Q: What chemical problem does this site on the CN hydrolase domain-containing protein from Rhabditida pose for a minibinder?

A: It offers a strand edge whose backbone needs hydrogen-bond partners, beside a greasy surface bordered by charged residues. A binder has to pair with the edge, cover the hydrocarbon and accommodate the charges. All structures and outcomes here are computed predictions, and real binding may differ.

Q: The target sequence is: MESTIGHPVFQTAFGKIAVNICYGRHHPQNWMMFALNGAEIIFNPSATTGDLSEPLWGIEARNAAIANHCFTVAINRVGTEHFPHEFTSGNGLPAHHDFGHFYGSSYIAAPDGSRTPALSRTKDGLLIAELDLNLCRQTKDSWGFRMTQRLEMYAKLFEKAARPDYKPDIRKET

The starting binder is: MREYTEEEVEEIEAEVREVSDDDDDYLVLEFPDDDDGSDVVNIKRINTGDRPIVRLAVYYENN

In silico complex, binder last:
Amino acid sequence: MESTIGHPVFQTAFGKIAVNICYGRHHPQNWMMFALNGAEIIFNPSATTGDLSEPLWGIEARNAAIANHCFTVAINRVGTEHFPHEFTSGNGLPAHHDFGHFYGSSYIAAPDGSRTPALSRTKDGLLIAELDLNLCRQTKDSWGFRMTQRLEMYAKLFEKAARPDYKPDIRKET
Amino acid sequence: MREYTEEEVEEIEAEVREVSDDDDDYLVLEFPDDDDGSDVVNIKRINTGDRPIVRLAVYYENN
Repeated sequence: MESTIGHPVFQTAFGKIAVNICYGRHHPQNWMMFALNGAEIIFNPSATTGDLSEPLWGIEARNAAIANHCFTVAINRVGTEHFPHEFTSGNGLPAHHDFGHFYGSSYIAAPDGSRTPALSRTKDGLLIAELDLNLCRQTKDSWGFRMTQRLEMYAKLFEKAARPDYKPDIRKET
Repeated sequence: MREYTEEEVEEIEAEVREVSDDDDDYLVLEFPDDDDGSDVVNIKRINTGDRPIVRLAVYYENN
């Protein structure tokens, strides 16, 4: 399971599904590998908090749906994260108990760039969408030929860039 | 993606309750911070139309 987890896609009554867990949403390569393996719907169950990540939430799964011709389901908890080993600075302020608010805002995004309204930041909710899975194939057929040619090129470029002795291609303006 | 009216949502909620927990139309995912399985994402397929349209309902019960 450990080193062989990979990017599996499961054929189900829902279609071809995959799960991109939590932090994986930050890495376009994760979404892309699930889509290359045939995913039509990629779920991202998350437990994320904080001011730094919240502005990214509405962008990352939505962009992945566009870029990879799939539906994405971005699911985030609501409520307050508790840290069982909270320390105090000696002044007794409870501020350290409170910086872990899950911001909810779950949504579903489509390959055409549309998405559902986000759910509440604070309350449980129900996401509903009709997913026309033909849209995955339609957008793939439109872009798949060019994508395949670009994938082979980028595979070679990434292999080159991954070498320890890779020299960035920086050019002086003259 | 279209938005649903409140009346449509109420009808869909009723259909969600009718989907059996043992059905192939029901999936459960764990949140990444929950090892005891008490906080899960419920995913149901409401098959109200033709191929290849999937009406997806996603909900969670939170503490």

How do they fit together?

A: In the model, the binder's third strand pairs with the target's backbone from Leu127 to Leu133, and its sheet covers target Phe14, Phe43 and Ile75. Each mutant is compared with the parent, meaning the best binder so far.

Q: Is predicted binding gained or reduced with M1Y, Y4K and Y59L?

A: Greatly reduced. In the binder's opening loop, Met1 lies against target Ile108, Ala110 and Ala129, while Tyr4 covers Ile128 and hydrogen-bonds to the Glu130 backbone. Binder Tyr59, in the third strand, rests on Leu126. The mutant cannot be placed reliably, so its contacts cannot single out a cause.

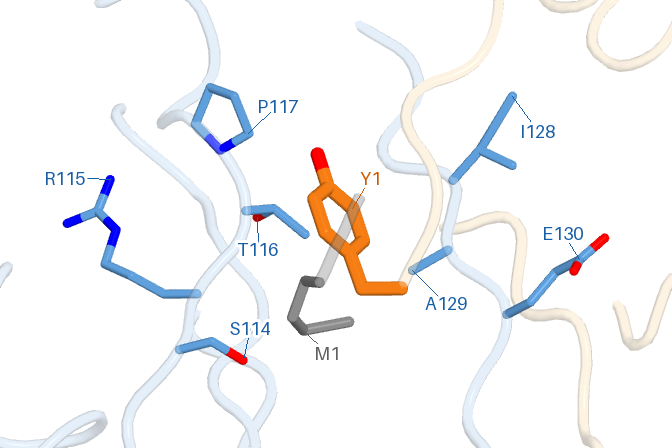
M1Y is shown with target Arg115, Thr116 and Ala129, with the old side chain gray, the new one orange and target residues blue. Here and below, any dashes link polar atoms that lie close in one sampled model; the description keeps to bonds found in a majority of the models.

Q: Should the M1Q, Y26D mutant be considered a downgrade from the parent?

A: No, it is predicted to be a lateral move. The binder shifts, and its polar Gln1 leaves methionine's site to graze target Ser53. Loop position 26 only brushes target Phe14 either way. Contacts gained elsewhere may offset the loss.

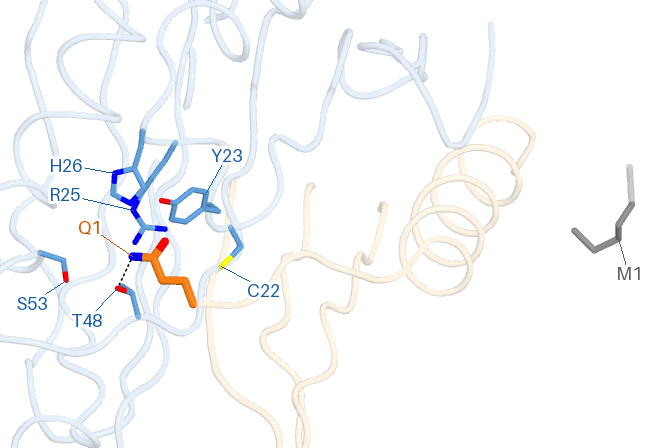
M1Q is shown near target Tyr23, His26 and Ser53, with the old binder overlaid on the new pose.

Q: Do D33T and K44E strengthen binding?

A: Yes, the model favors them, and this mutant becomes the parent. In the binder's first strand, Thr33 rests against target Arg77, giving up aspartate's salt bridge. Position 44, in the second strand, hardly reaches target Phe14 with either charge. The gain may lie elsewhere, since binder Arg2 now forms a salt bridge with target Glu130 and Tyr4 hydrogen-bonds to it. Neither substitution can take the credit alone.

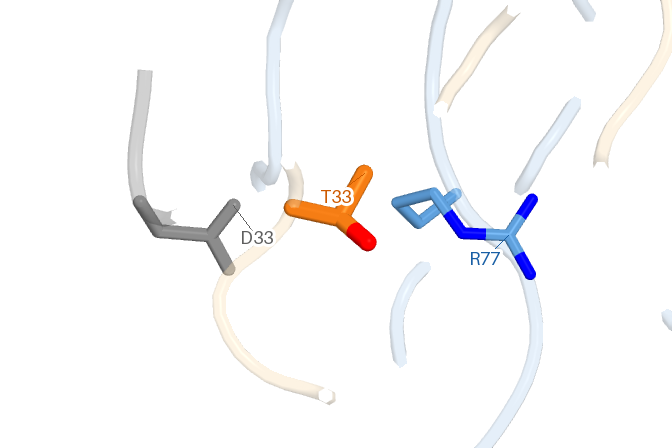
D33T is shown beside target Arg77, with the old binder overlaid on the new pose.

Q: Is binding expected to be gained or reduced with E13Q and I46K?

A: Reduced. The binder's helix residue Glu13 lies on target Leu126, whereas Gln13 only skims Ile5, Pro8 and Phe10. In a binder loop, Ile46 sits against target Glu130, but Lys46 scarcely reaches it despite the opposite charge. Binder Arg2 also loses its salt bridge there, which may contribute.

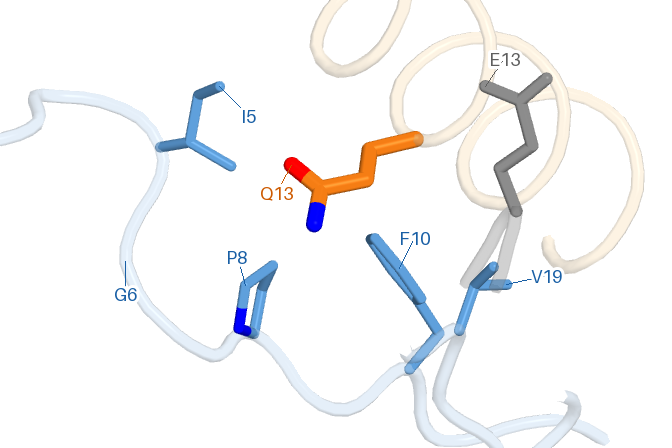
E13Q is shown near target Ile5, Pro8 and Phe10, with the old binder overlaid on the new pose.

Q: Would E3G with L56F count as a downgrade?

A: Yes, a large one in the prediction. Binder loop position 3 has no lasting contact before or after. Leu56, in the pairing strand, points at target Phe43, Val73, Ile108 and Leu131. Phe56 keeps these and the backbone bond to Ala129, and adds Ile41. The ring may crowd this hydrophobic patch, or glycine may loosen the binder's opening loop.

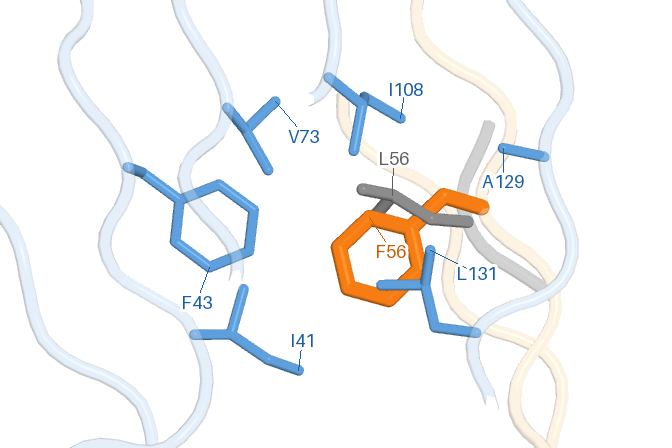
L56F is shown among target Ile41, Phe43, Val73, Ile108 and Leu131.

Q: Does the combination of V9K, D39Y and L56V strengthen binding?

A: Yes, binding is predicted to be stronger, and all three pass into the new parent. In the binder's helix, Lys9 keeps valine's contact with target Leu126, adds Ile128 and hydrogen-bonds to the Leu126 backbone. In the second strand, Tyr39 gives up aspartate's salt bridge to target Arg77, but lies across Ile75, Asn76 and Arg77 and bonds to the Asn76 backbone.

Binder Val56, a shape well suited to strands, releases target Val73 and Ile108 while keeping Phe43, Leu131 and the backbone pairing. The three contributions cannot be separated.

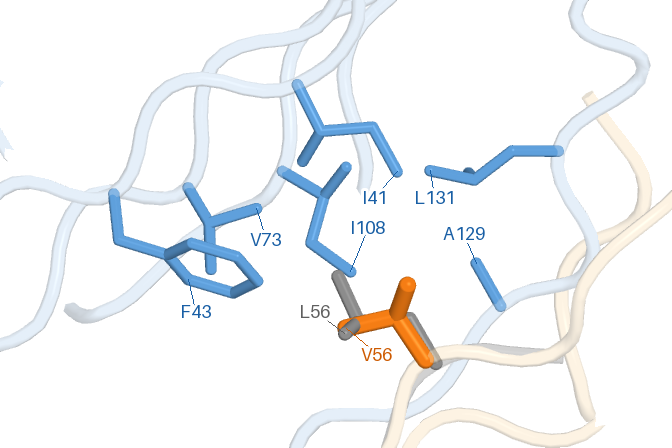
L56V is shown with target Phe43, Val73, Ile108 and Leu131.

Q: Is predicted binding gained or reduced with D24P and I53M?

A: Neither; it is about the same, so the parent stays. Binder loop position 24 remains at the fringe of target Phe14. In the third strand, Met53 keeps isoleucine's contact with target Asp132 and adds Leu131, without evident benefit.

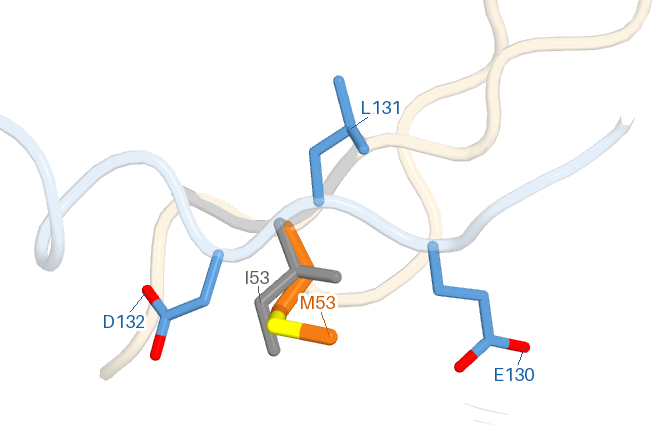
I53M is shown with target Glu130, Leu131 and Asp132.

Q: Is the S20R, D23N mutant a step down from the parent?

A: No, the model puts them roughly level. Neither binder loop position holds the target in the parent. Arg20 still finds no partner and Asn23 merely brushes target Phe14, so the altered charges probably have little to act on.

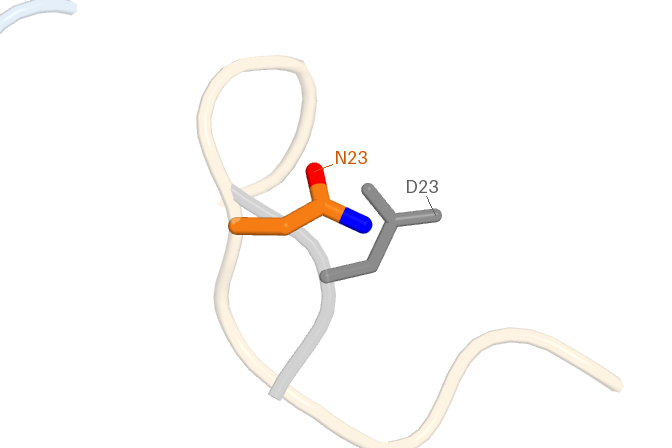
D23N is shown with no target residue close enough to draw.

Q: Do E3D, Y39N and V56I make the binder hold more strongly?

A: No, predicted binding gets weaker. The binder's shorter Asp3 loses glutamate's contact with target Thr116. Asn39 keeps only Ile75, giving up tyrosine's coverage of Asn76 and Arg77 and its hydrogen bond. Binder Ile56 adds target Ile41 and Ile108, yet Met1 loses Phe71, Ala129 and Leu131. Extra hydrocarbon at 56 does not appear to compensate.

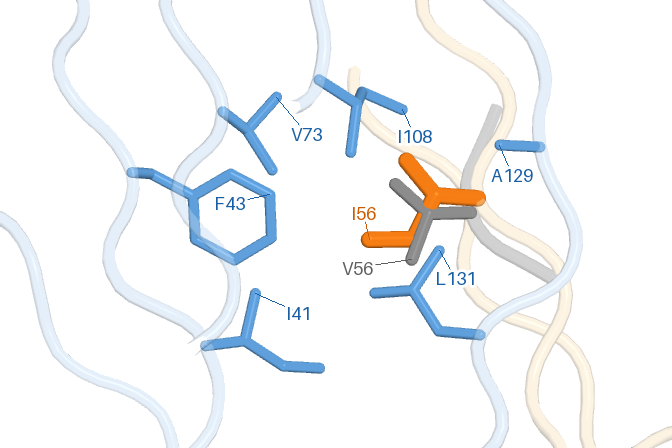
V56I is shown among target Ile41, Phe43, Ile108 and Leu131.

Q: With Y4F, K9V and E44R, is binding gained or reduced?

A: Neither, as modelled. Binder Phe4 still covers target Ile128, Ala129 and Glu130, without tyrosine's hydrogen bond. Val9 keeps Leu126 but loses lysine's backbone bond and Ile128 contact, and position 44 stays peripheral. Both hydrogen bonds seem dispensable here.

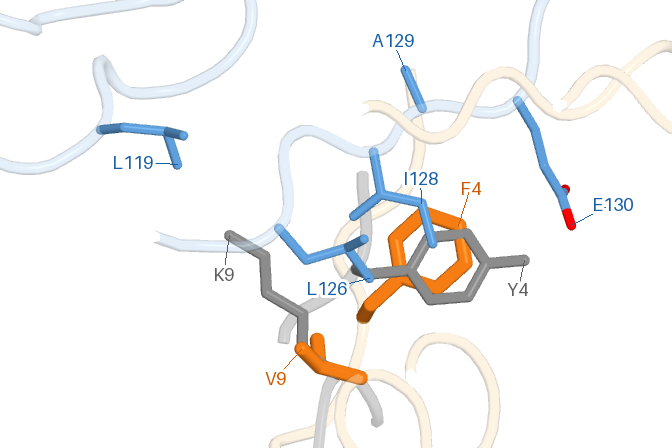
Y4F and K9V are shown with target Leu126, Ile128, Ala129 and Glu130.

Q: Should R2H with Y4K be considered a downgrade?

A: Yes, a severe one is predicted. Binder Arg2 holds target Glu130 through both a backbone bond and a salt bridge, with Tyr4 alongside. Neither His2 nor Lys4 keeps a stable contact, the binder shifts, and its Met1 leaves target Phe71, Ile108 and Ala110. This suggests that the opening loop grips as a unit.

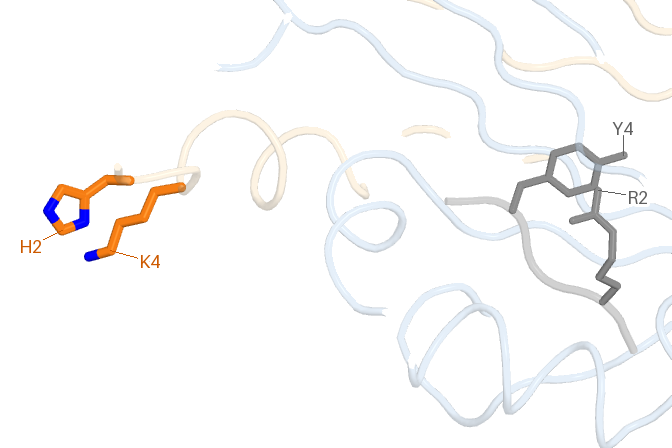
R2H and Y4K are shown with the old binder overlaid on the new pose and no target residue close enough to draw.

Q: Do E13V and D25L strengthen binding?

A: No, it is expected to be much weaker. Binder Val13 meets target Leu126 as glutamate does, and loop position 25 still just grazes Phe14. These contacts do not explain the drop. Valine is a poorer helix former, which might matter, and binder Arg2 loses its backbone bond to target Glu130.

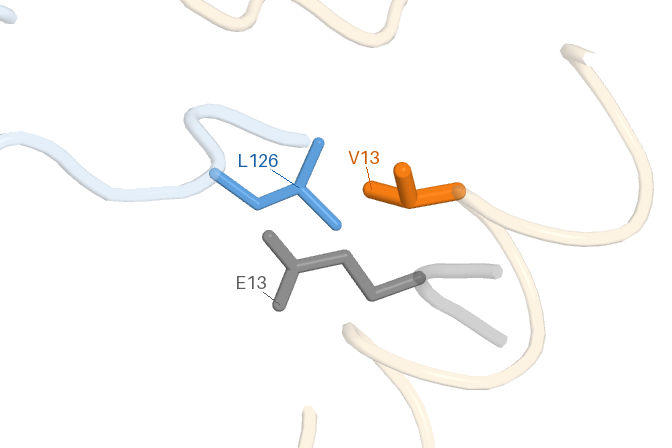
E13V is shown beside target Leu126.

Q: Is predicted binding gained or reduced with M1F, Y4V and K9W?

A: Sharply reduced. Binder Met1 leaves its hydrophobic site around target Ile108 on becoming phenylalanine, Val4 loses tyrosine's hold on Ile128 through Glu130, and Trp9 loses lysine's on Leu126. Arg2 also lets go of the Glu130 backbone. All three replacements are hydrophobic, so shape probably matters as well as greasiness.

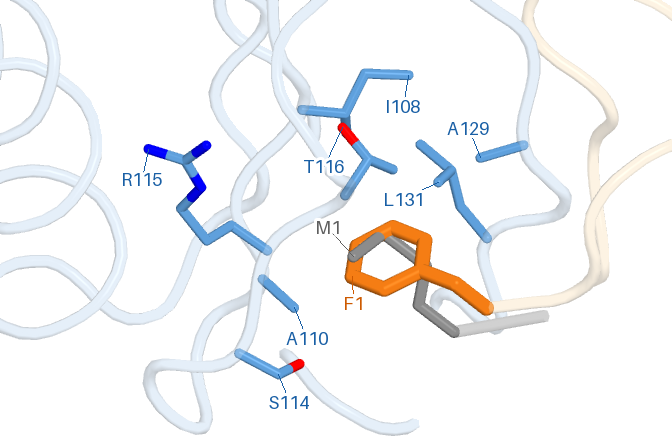
M1F is shown with target Ile108, Ala110, Thr116 and Leu131.

Q: Would the Y4L, D24P, T33D mutant be a downgrade?

A: No, it is essentially a sideways move in the model. Binder Leu4 covers target Ile128 through Glu130 as tyrosine does, so a ring seems unnecessary. Pro24 stays marginal. Asp33 restores the salt bridge to target Arg77, while binder Lys9 loses Leu126, with no net benefit.

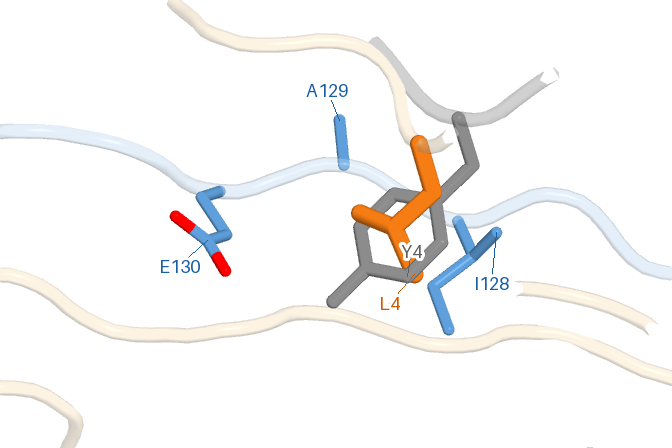
Y4L is shown against target Ile128, Ala129 and Glu130.

Q: Does D34R with Y39H strengthen binding?

A: No, predicted binding stays about the same. In a binder loop, Asp34 hardly reaches target Arg77, whereas Arg34 forms a salt bridge with Glu81. Binder His39 loses tyrosine's contact and bond with target Asn76 but still covers Ile75 and Arg77. A flat ring may be enough there.

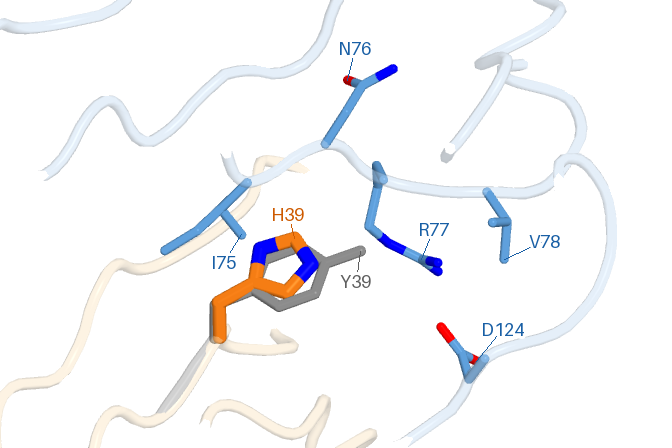
Y39H is shown with target Ile75, Asn76 and Arg77.

Q: Is binding gained or reduced with E44D, R45L and Y60F?

A: The model has it greatly reduced. In the binder's second strand, Asp44 loses a faint contact with target Phe14, while Leu45 keeps arginine's Phe14 contact and adds Ile17 and Phe43. In the third strand, Phe60 moves from tyrosine's place at target Asp124 to Ile75, Asn76 and Arg77. Binder Phe31 meanwhile loses Phe43 and Ile75, so the new packing may displace a better arrangement.

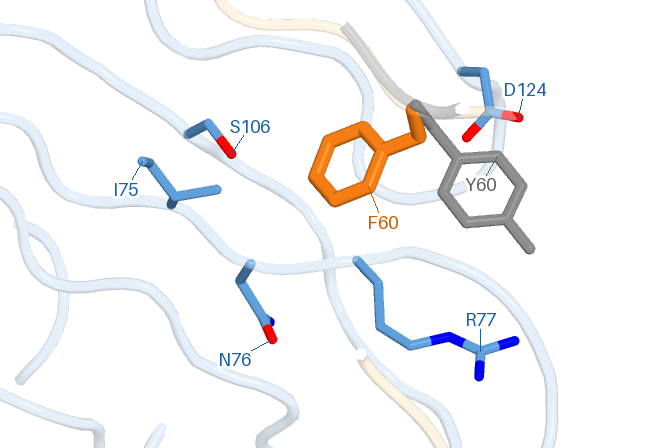
Y60F is shown with target Ile75, Asn76, Arg77 and Asp124.

Q: Should E13W, P52W and R55N together be considered a downgrade?

A: Yes, a large predicted one. The pose shifts, and binder Trp13 leaves target Leu126 for a patch including Ile5, Pro8 and Phe10. Just before the third strand, Trp52 keeps the backbone bond to Leu133 but loses proline's packing on Leu133 and Asn134. Within that strand, Asn55 keeps Ile128 but loses arginine's contact with Glu130. The new greasy contacts apparently fail to repay these losses.

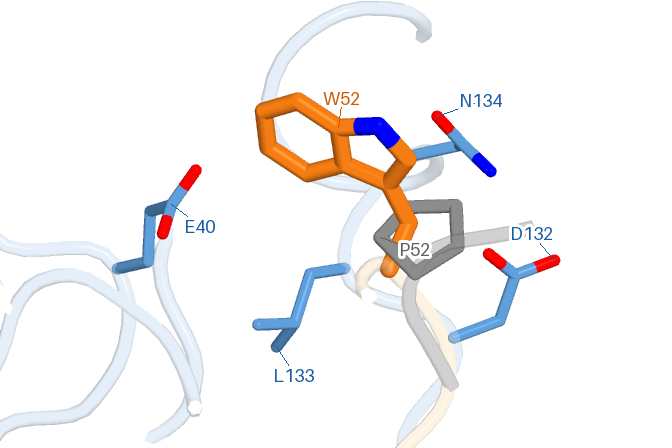
P52W is shown with target Asp132, Leu133 and Asn134.

Q: Do Y39N, R45K and Y59R strengthen binding?

A: No, the prediction is weaker binding. Binder Asn39 again keeps only target Ile75. Lys45 retains Phe14 and adds Ala13, and position 59 skims Gly125 and Leu126 either way. Both Asn39 mutants fall behind, which points to the lost ring, though neither isolates it.

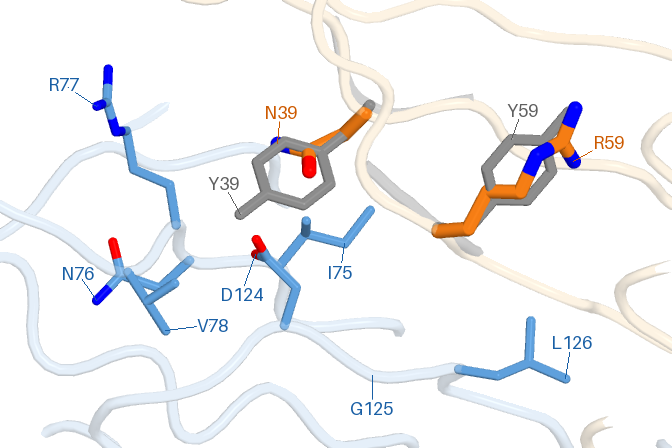
Y39N and Y59R are shown with target Ile75, Asn76, Arg77, Gly125 and Leu126.

Q: Is predicted binding gained or reduced with L27F and Y39H?

A: Neither; it is essentially unchanged. In the binder's first strand, Phe27 keeps leucine's contacts with target Thr12 and Phe14 and adds Ile17. His39 again covers target Ile75 and Arg77 without the Asn76 bond, suggesting that coverage matters more than that bond.

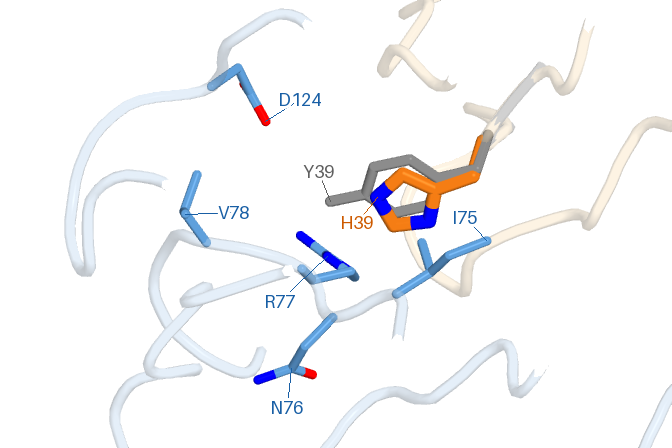
Y39H is shown beside target Ile75, Asn76 and Arg77.

Q: Which binder comes out best overall?

A: The one carrying V9K, D33T, D39Y, K44E and L56V. It is predicted to bind far better than the start, with a confidently modelled interface.

Its sequence is: MREYTEEEKEEIEAEVREVSDDDDDYLVLEFPTDDDGSYVVNIERINTGDRPIVRVAVYYENN

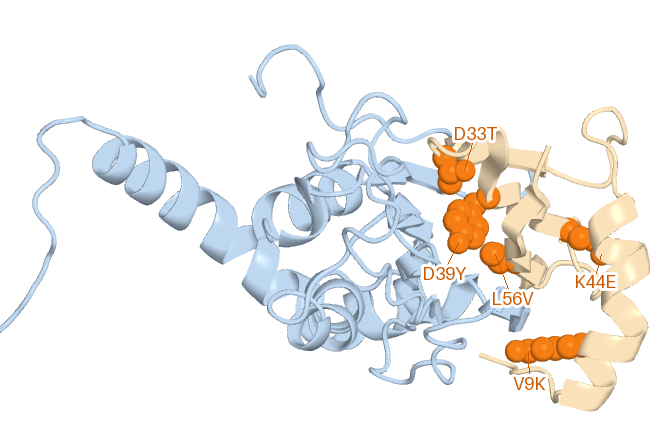
The final complex is shown with the target pale blue, the binder pale orange and side chains that differ from the start as orange spheres.

Q: What does this target want from a binder?

A: The predictions favor a strand whose Pro52, Val54, Val56 and Val58 pair with the backbone of target Leu133, Leu131, Ala129 and Leu127. Beside it, hydrophobic binder residues 27, 29, 31, 41 and 43 cover the surface around target Phe14 and Phe43. Compact valine at binder position 56 and a ring at 39, tyrosine or histidine over target Ile75 and Arg77, fare well.

The favored opening loop has Met1 near target Ile108, Arg2 at Glu130, and tyrosine, phenylalanine or leucine at 4 over Ile128. Binder position 9 accepts lysine or valine, while every mutant replacing Glu3 or Glu13 falls behind.

Since the substitutions come in groups, the cautions are inferences. The predictions disfavor aromatic residues at binder positions 1 and 56, lysine or valine at 4, asparagine at 39, and added hydrophobic bulk that comes at the cost of existing contacts.